The target was a phosphoesterase from Thermosyntropha.

Target sequence: MEKDLKYKKIAVLGDTHHNTERLVSALKGQGVEYFLFTGDYYDDAVRLSRELKVGFTGVLGNCDLLSGQTGASLEECINIYGKKVYLLHGHQYRVKEGLNLLYYRALEVEADVVIFGHTHIPFCDRIDDVFFLNPGSPSKPRKGNKGTYMVIDGERERFNVRLFEL

Starting minibinder: QPPRLVFELTIDPDGDFTLTFGKDADLASMREFLENFGRFLKSNRASESHRELYRSLKEQLEAREAQ

Modelled complex:
């Protein structure tokens, strides 16, 4: 069953790896009403949701699976501002090696937008008619980079995404 | 310190889109983001839309470096 989200401001984040302190401050300042979580670690999303008092849709990442977490799905399909959004962690499709496998999966599910994590690298690109977004990591960016997250907002079926540095 | 906007993507209902760097984006962050795009282009899997996007972002960076 697909969710249909009507929130005006939705954060996108993941790969928090047990550190959400800077996210809480940043997201409160931006008036976020909901968030999407790409995994690693799902318990961070639960804690963040409680502290911000907002709901979320989250998926399990590879580290979640290794730690025995079973309380959420590996993937979700969500309708946001008229776009079909496919949310996953990305380890299933070896996204550290390229997007070829994930692209074919995106076609299977007829996604307009794919949101994934795992690489800790913020990413935004279009392959044919499909957009691929990765919020990076707020706490464990790749060496030399700042932590990141995204915010989706929209109006009248325009889909808008902004990447922020912490 | 408040979070800094790096880039913004807007997708219209008809599929047209824009991708622009934030006006206060750090030059190092813009360069790093663009370098990640550059690595994809060298993989022989880049589409024409990817090359077009890369050119647009590179032009934005160059314009800002000239300021």
């Amino acid at each position: 069953m697909e969710k249909d989200l009507k929130y005006k401001k939705i954060a996108v984040l993941g790969d928090t790896h047990h550190n959400t302190e800077r996210l809480v401050s940043a997201l409160k300042g931006q008036g976020v009403e909901y968030f999407l979580f790409t995994g690693d670690y799902y318990d961070d999303a639960v804690r963040l949701s409680r502290e911000l008092k907002v709901g979320f849709t989250g998926v399990l990442g590879n580290c979640d699976l290794l730690s025995g977490q079973t309380g959420a799905s590996l993937e979700e399909c969500i309708n946001i501002y008229g776009k079909k959004v496919y949310l996953l962690h990305g380890h299933q499709y070896r996204v550290k090696e390229g997007l070829n496998l994930l692209y074919y999966r995106a076609l299977e599910v007829e996604a307009d937008v794919v949101i994934f994590g795992h690489t800790h690298i913020p990413f935004c690109d279009r392959i044919d008619d499909v957009f691929f977004l990765n919020p990076g990591s707020p706490s464990k960016p790749r060496k030399g980079n700042k932590g990141t997250y995204m915010v989706i907002d929209g109006e009248r079926e325009r889909f808008n995404v902004r990447l922020f540095e912490l | 310190q408040p979070p800094r906007l790096v880039f913004e993507l807007t997708i219209d209902p008809d599929g047209d889109f824009t991708l622009t760097f934030g006006k206060d984006a750090d030059l190092a962050s813009m360069r790093e983001f663009l370098e990640n795009f550059g690595r994809f282009l060298k993989s022989n899997r880049a589409s024409e839309s990817h090359r077009e996007l890369y050119r647009s972002l590179k032009e934005q960076l160059e314009a800002r470096e000239a300021q």

Every structure and outcome below came from computational prediction, not from measurement.

The first design carried R4D/F37A. In the binder's first strand, Arg4 made a backbone hydrogen bond with target Glu165 and lay near the like-charged Lys146. In its first helix, Phe37 rested against target Asp125. The pair rendered the binder less sticky in the prediction and was dropped. Asp4 kept the backbone bond without the charge conflict, but Ala37 made no lasting contact. Losing the ring may have outweighed any electrostatic relief, although neither substitution was tested alone.

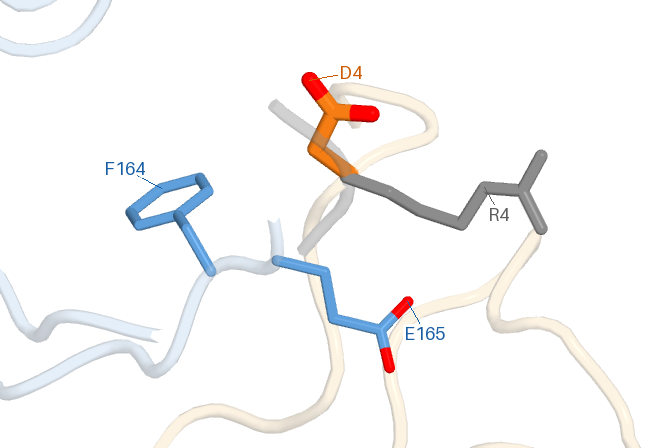
R4D beside target Phe164 and Glu165, with the old side chain gray, the new one orange and target residues blue. Only one of the repeated predictions is pictured each time, with dashes for its possible hydrogen bonds; the text goes by what most predictions agree on, which may be fewer bonds.

L9M altered a first-strand leucine that touched target Cys124 and Phe131 and paired its backbone with Val161. The variant showed essentially no change in predicted affinity, so the starting design stood. Met9 kept those contacts, adding packing against target Val161 and a backbone hydrogen bond to Asn160. One greasy side chain apparently served as well as the other.

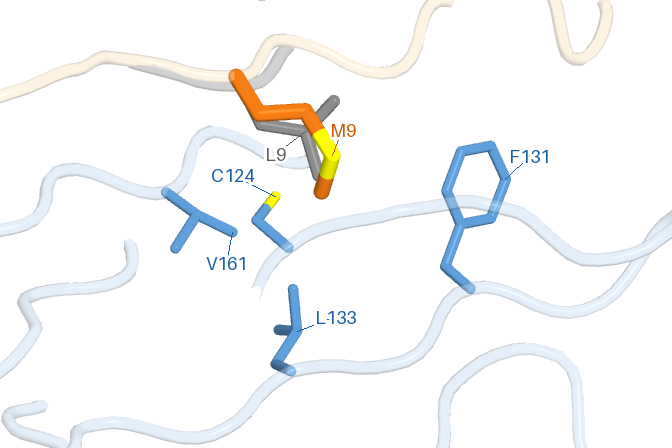
L9M among target Cys124, Phe131, Leu133 and Val161.

D12R reversed the charge of binder Asp12, which formed a salt bridge with target Arg158 and a backbone hydrogen bond to Lys83. This binder was predicted to bind more strongly and became the best design so far. Arg12 lay against target Arg158 despite their like charges, while binder Leu9 gained contact with target Val161, and binder Phe33 with target Cys124. Arginines can stack, so packing may have mattered more than charge, but the contacts did not fully explain the gain.

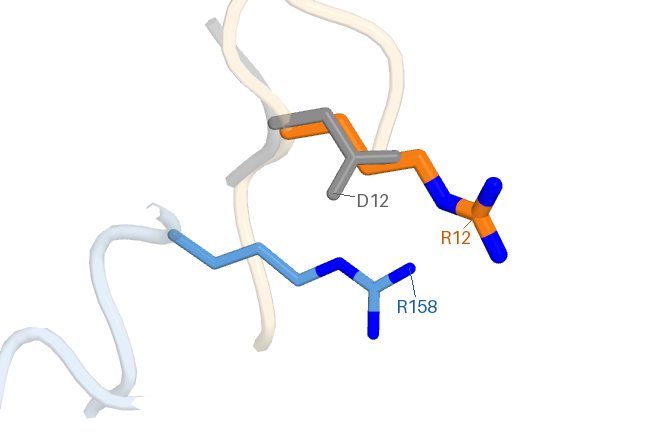
D12R next to target Arg158.

R12L/F33R/N44D replaced that arginine, the helical Phe33 that touched target Phe123 and Cys124, and the loop residue Asn44, which grazed target Asn100. With these included, the binder was expected to underperform the best design so far, and they were discarded. Leu12 still met target Arg158, but Arg33 touched only target Pro122, and Asp44 had no stable partner. Putting a charge on a hydrophobic patch was one plausible cost.

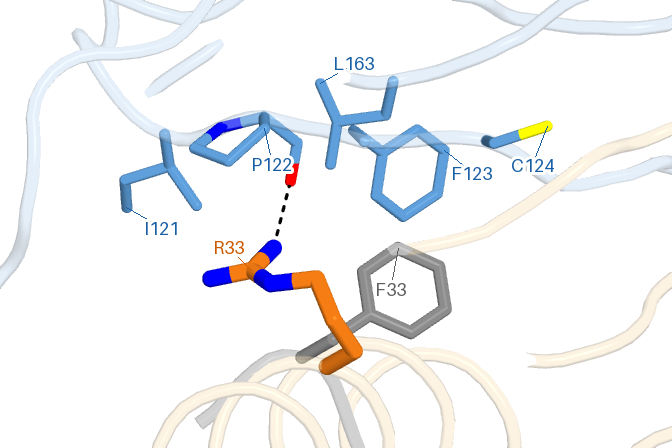
F33R near target Pro122, Phe123, Cys124 and Leu163.

F7L/G15N changed both binder strands. Phe7 sat against target Cys124 and Leu163, while Gly15 only brushed target Arg126 and Phe131. Modelled binding got better, and both substitutions were carried forward with D12R. Leu7 preserved the ring's contacts and the backbone pairing with target Leu163. Asn15 hydrogen-bonded to target Lys83 and the Asp129 backbone, bonded through its own backbone to Arg126, and leaned on Phe131. This polar network seemed the likelier source of the gain, though it was not isolated here.

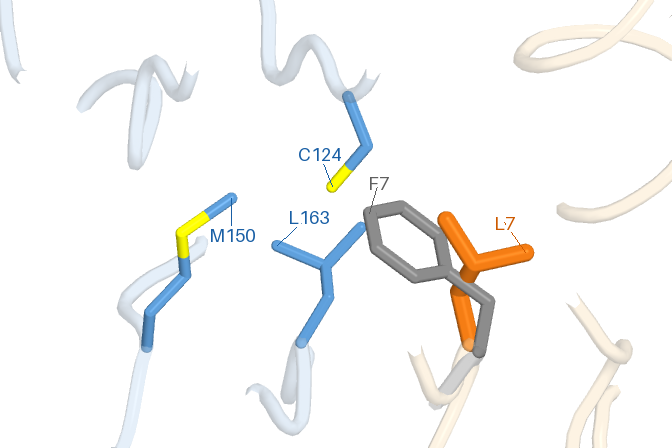
F7L beside target Cys124, Met150 and Leu163.

L5W/F33V enlarged binder Leu5, which lay across target Arg162 and Phe164, and shrank binder Phe33, then touching target Leu163. The combination left the modelled binder less sticky and was not kept. Trp5 found no additional partners, Val33 lost steady contact, and binder Leu7 came off target Cys124. Valine was probably too short to reach from the helix, although the tryptophan could also have contributed.

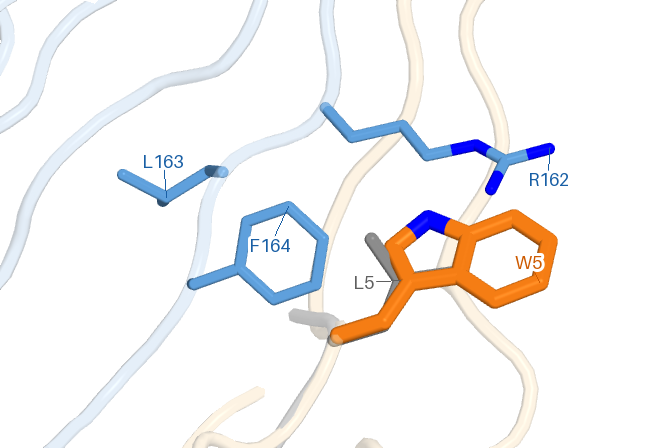
L5W alongside target Arg162, Leu163 and Phe164.

L9M/D16R/H50S involved binder Leu9, then against target Phe131 and Val161; binder Asp16, which had no regular partner; and His50 in the binder's second helix, which touched and hydrogen-bonded to target Asp125. The result was a gain in predicted affinity, and all three were retained. Met9 spanned target Cys124, Asp125, Phe131 and Val161, Ser50 kept the hydrogen bond, and Arg16 skimmed target Arg126. Binder Leu19, Phe37 and Leu53 gained packing against target Cys124, Phe123 and Asp125, respectively. Since L9M alone had been neutral earlier, the benefit probably depended on other substitutions, perhaps with the smaller serine letting the helices settle closer.

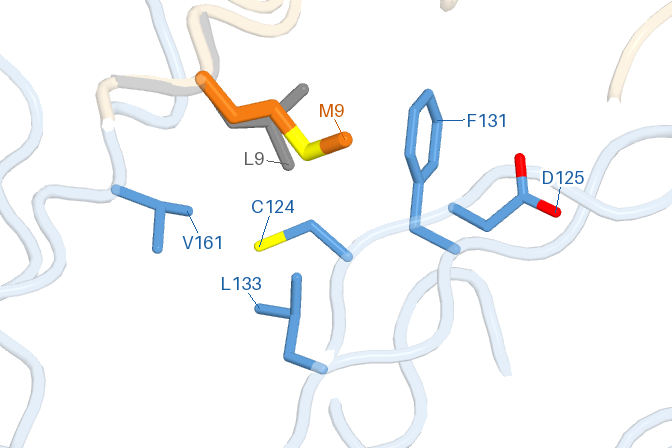
L9M with target Cys124, Asp125, Phe131, Leu133 and Val161.

N36R/N44G removed two binder asparagines: Asn36 touched target Ile121, and Asn44 hydrogen-bonded to the backbone of target Leu99. This design was computed to bind more weakly than the best so far and was set aside. Arg36 still reached target Ile121, but Gly44 held nothing, and binder Phe37 slipped off target Phe123. The missing hydrogen bond and a looser loop offered one explanation, and the bulkier, charged arginine another.

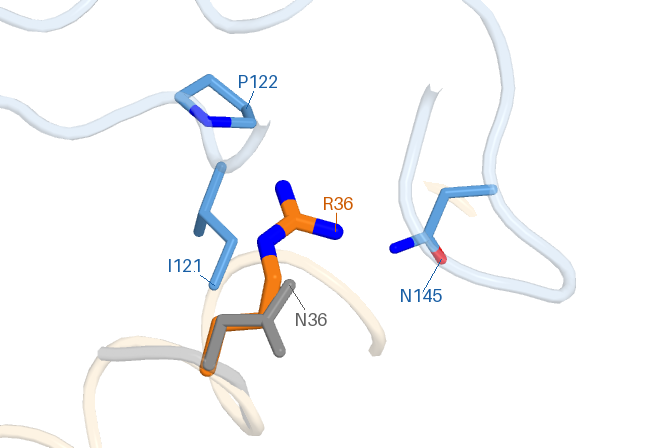
N36R near target Ile121, Pro122 and Asn145.

In E8D/F33S/F37H, the original Glu8 lay against target Arg162, Phe33 covered target Pro122, Phe123 and Leu163, and Phe37 met target Phe123 and Asp125. With this set, the binder was expected to fall behind the best design so far, which stayed in place. Asp8 made only glancing contacts, Ser33 had no persistent ones, and His37 kept just target Asp125. Making both rings' positions polar likely stripped much of the helix's hydrophobic grip.

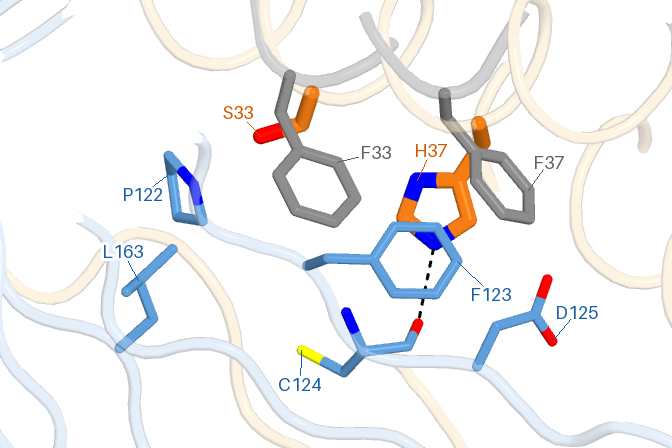
F37H and F33S facing target Pro122, Phe123, Asp125 and Leu163.

T10V/F17G changed binder Thr10, which touched target Arg158 and hydrogen-bonded to Asn160, and second-strand Phe17, which rested on target Arg126 and Phe131. Predicted binding stayed about where it was, and the pair was not adopted. Val10 lost the hydrogen bond, and Gly17 scarcely reached target Phe131. New contacts from binder Ser47 and Ser49 to the target stretch from Arg126 to Asp128 may have compensated.

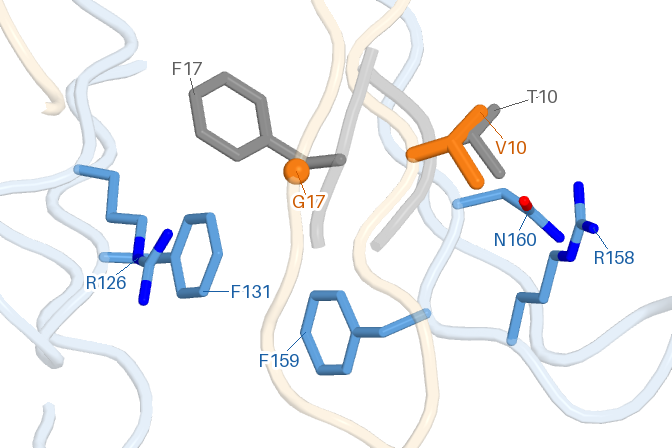
T10V and F17G with target Arg126, Phe131, Arg158 and Asn160.

S29A removed a hydroxyl in the binder's first helix that hydrogen-bonded to target Glu165. It made the binder neither more nor less sticky in the prediction, and serine stayed. Ala29 hardly contacted the glutamate, suggesting that the bond was worth little, as is common when water can satisfy the same groups.

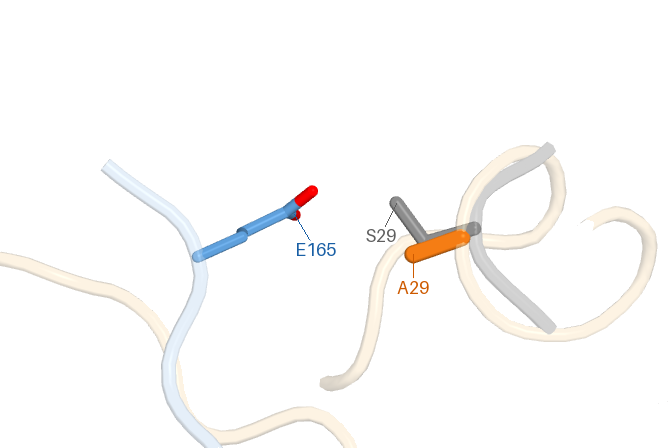
S29A opposite target Glu165.

T10Y put a large aromatic in place of binder Thr10, the neighbor of target Arg158 and hydrogen-bond partner of Asn160. The variant gave no appreciable change in computed affinity and was not taken forward. Tyr10 lay along both residues and hydrogen-bonded to target Arg162, which also formed a salt bridge with binder Glu8. The position seemed tolerant, trading one set of surface contacts for another.

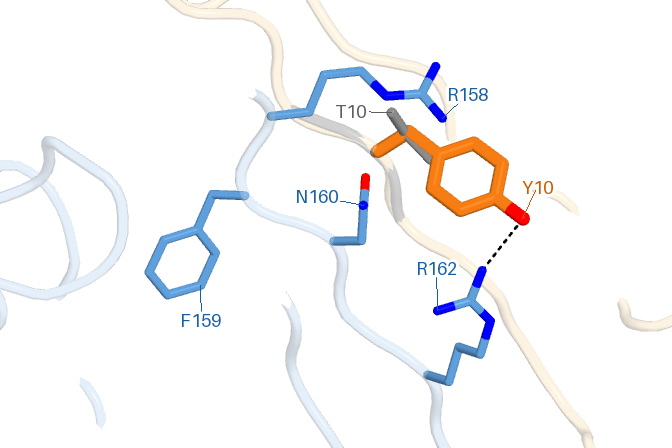
T10Y beside target Arg158, Asn160 and Arg162.

P3Y/V6T/F33R altered binder Pro3, nestled against target Ala26, Tyr149 and Phe164; binder Val6, against target Leu163 and Glu165; and Phe33 on its hydrophobic patch. This binder was predicted to bind more weakly than the best design so far and was dropped. Tyr3 exchanged target Tyr149 for Gly29 and Gln30, while Thr6 swapped packing on target Leu163 for a further hydrogen bond to its backbone. Arg33 formed a salt bridge with target Glu165 but left Phe123 and Leu163. The new polar bonds apparently did not repay the lost nonpolar contact.

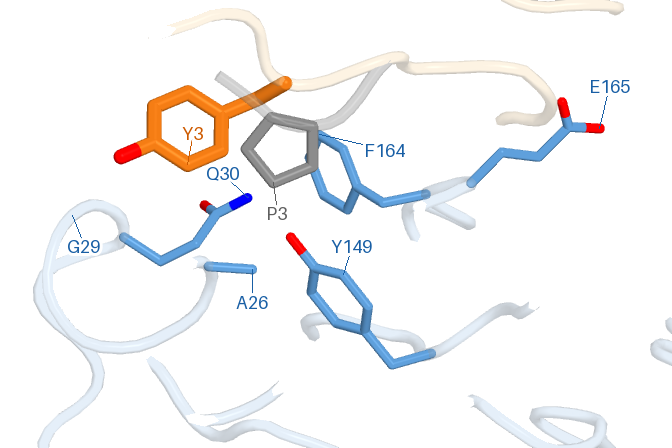
P3Y among target Ala26, Gly29, Gln30, Tyr149 and Phe164.

E8K/I11L changed binder Glu8, beside target Arg162, and binder Ile11, which touched target Phe131 and Phe159 and paired with the latter's backbone. With both included, the binder was expected to trail the best design so far, so neither was kept. Lys8 and Leu11 retained those partners, and Leu11 also touched target Lys83, but the backbones of binder Arg12 and Pro13 lost their hydrogen bonds to that lysine. Leucine may have disturbed the end of the strand, or Lys8 may have suited its positive neighbor poorly.

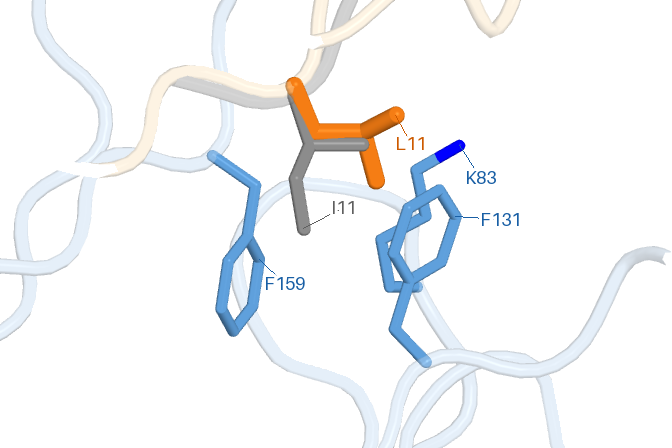
I11L with target Lys83, Phe131 and Phe159.

L7F/E32F restored the ring at binder Leu7, against target Cys124 and Leu163, and replaced binder Glu32, which hydrogen-bonded to target Asn145. Modelled binding held roughly steady, and the best design so far was unchanged. Phe7 had the same partners as leucine, while Phe32 traded the hydrogen bond for packing against target Arg142 and Asn145. This was consistent with either hydrophobic residue serving at position 7.

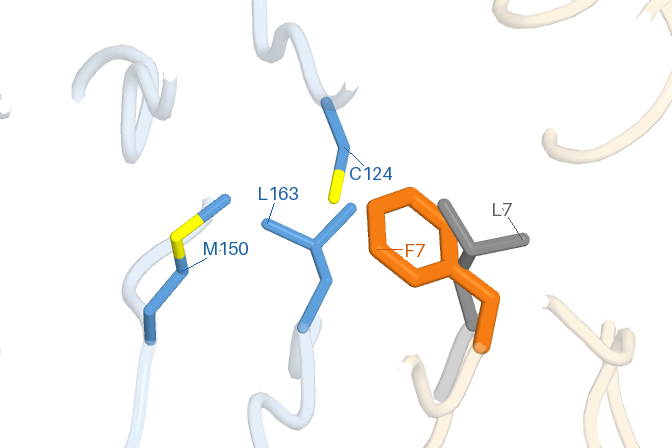
L7F next to target Cys124, Met150 and Leu163.

I11P replaced only binder Ile11, with its contacts to target Phe131 and Phe159 and its backbone bond to the latter. The substitution rendered the binder less sticky in the model and was rejected. Pro11 touched target Phe159 and Asn160 but lost both the backbone bond and Phe131. Proline has no amide hydrogen and fits strands badly, so it probably disrupted the pairing, and binder Leu7, Met9 and Thr10 also shed contacts.

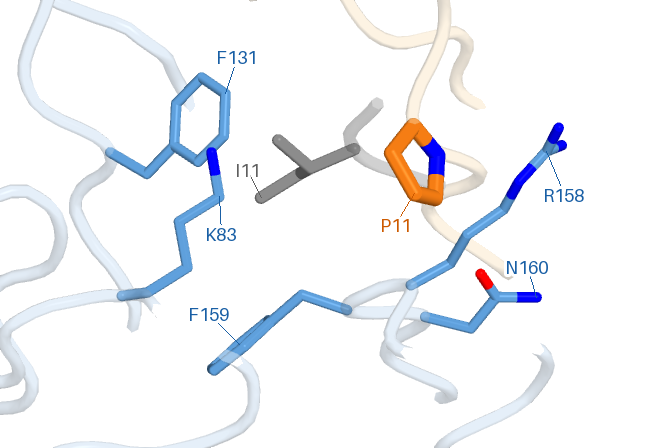
I11P near target Phe131, Arg158, Phe159 and Asn160.

The best design overall carried F7L/L9M/D12R/G15N/D16R/H50S. It was predicted to bind far better than the start, and its interface was modelled with confidence.

Final sequence: QPPRLVLEMTIRPDNRFTLTFGKDADLASMREFLENFGRFLKSNRASESSRELYRSLKEQLEAREAQ

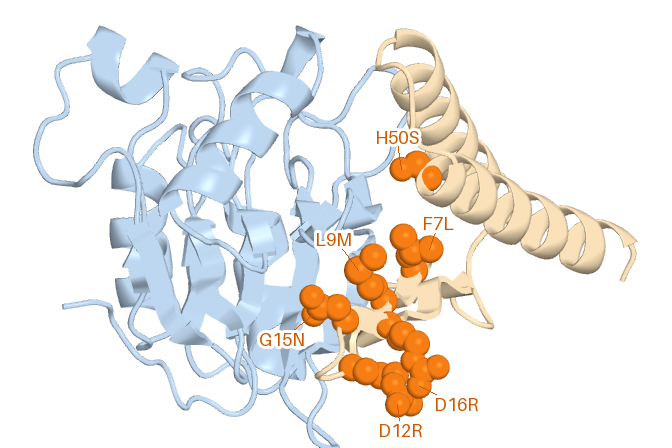
The final complex, with the target pale blue, the binder pale orange and side chains that differ from the start as orange spheres.

The predictions favored a binder whose first strand paired backbone to backbone with target Phe159, Val161, Leu163 and Glu165. That strand carried hydrophobic side chains toward target Cys124, Phe131 and Leu163: leucine or phenylalanine at binder position 7, methionine or leucine at 9, and isoleucine at 11. Arginine was preferred to aspartate at 12, the only gain traced to a single substitution. Binder Asn15, bonding to target Lys83 and Arg126, and Ser50, bonding to target Asp125, arrived in favorable combinations, as did Arg16.

On the binder's first helix, the predictions favored Phe33 and Phe37 over the target surface around Phe123. Every design that made either one smaller, polar or charged fared worse, though always alongside other substitutions. Binder positions 10 and 29 were tolerant, and 17 and 32 appeared so within pairs. The things to avoid were proline within the pairing strand and, less certainly, trading the helix's aromatic packing for polar contacts or giving up the hydrogen bonds to target Lys83 and Leu99.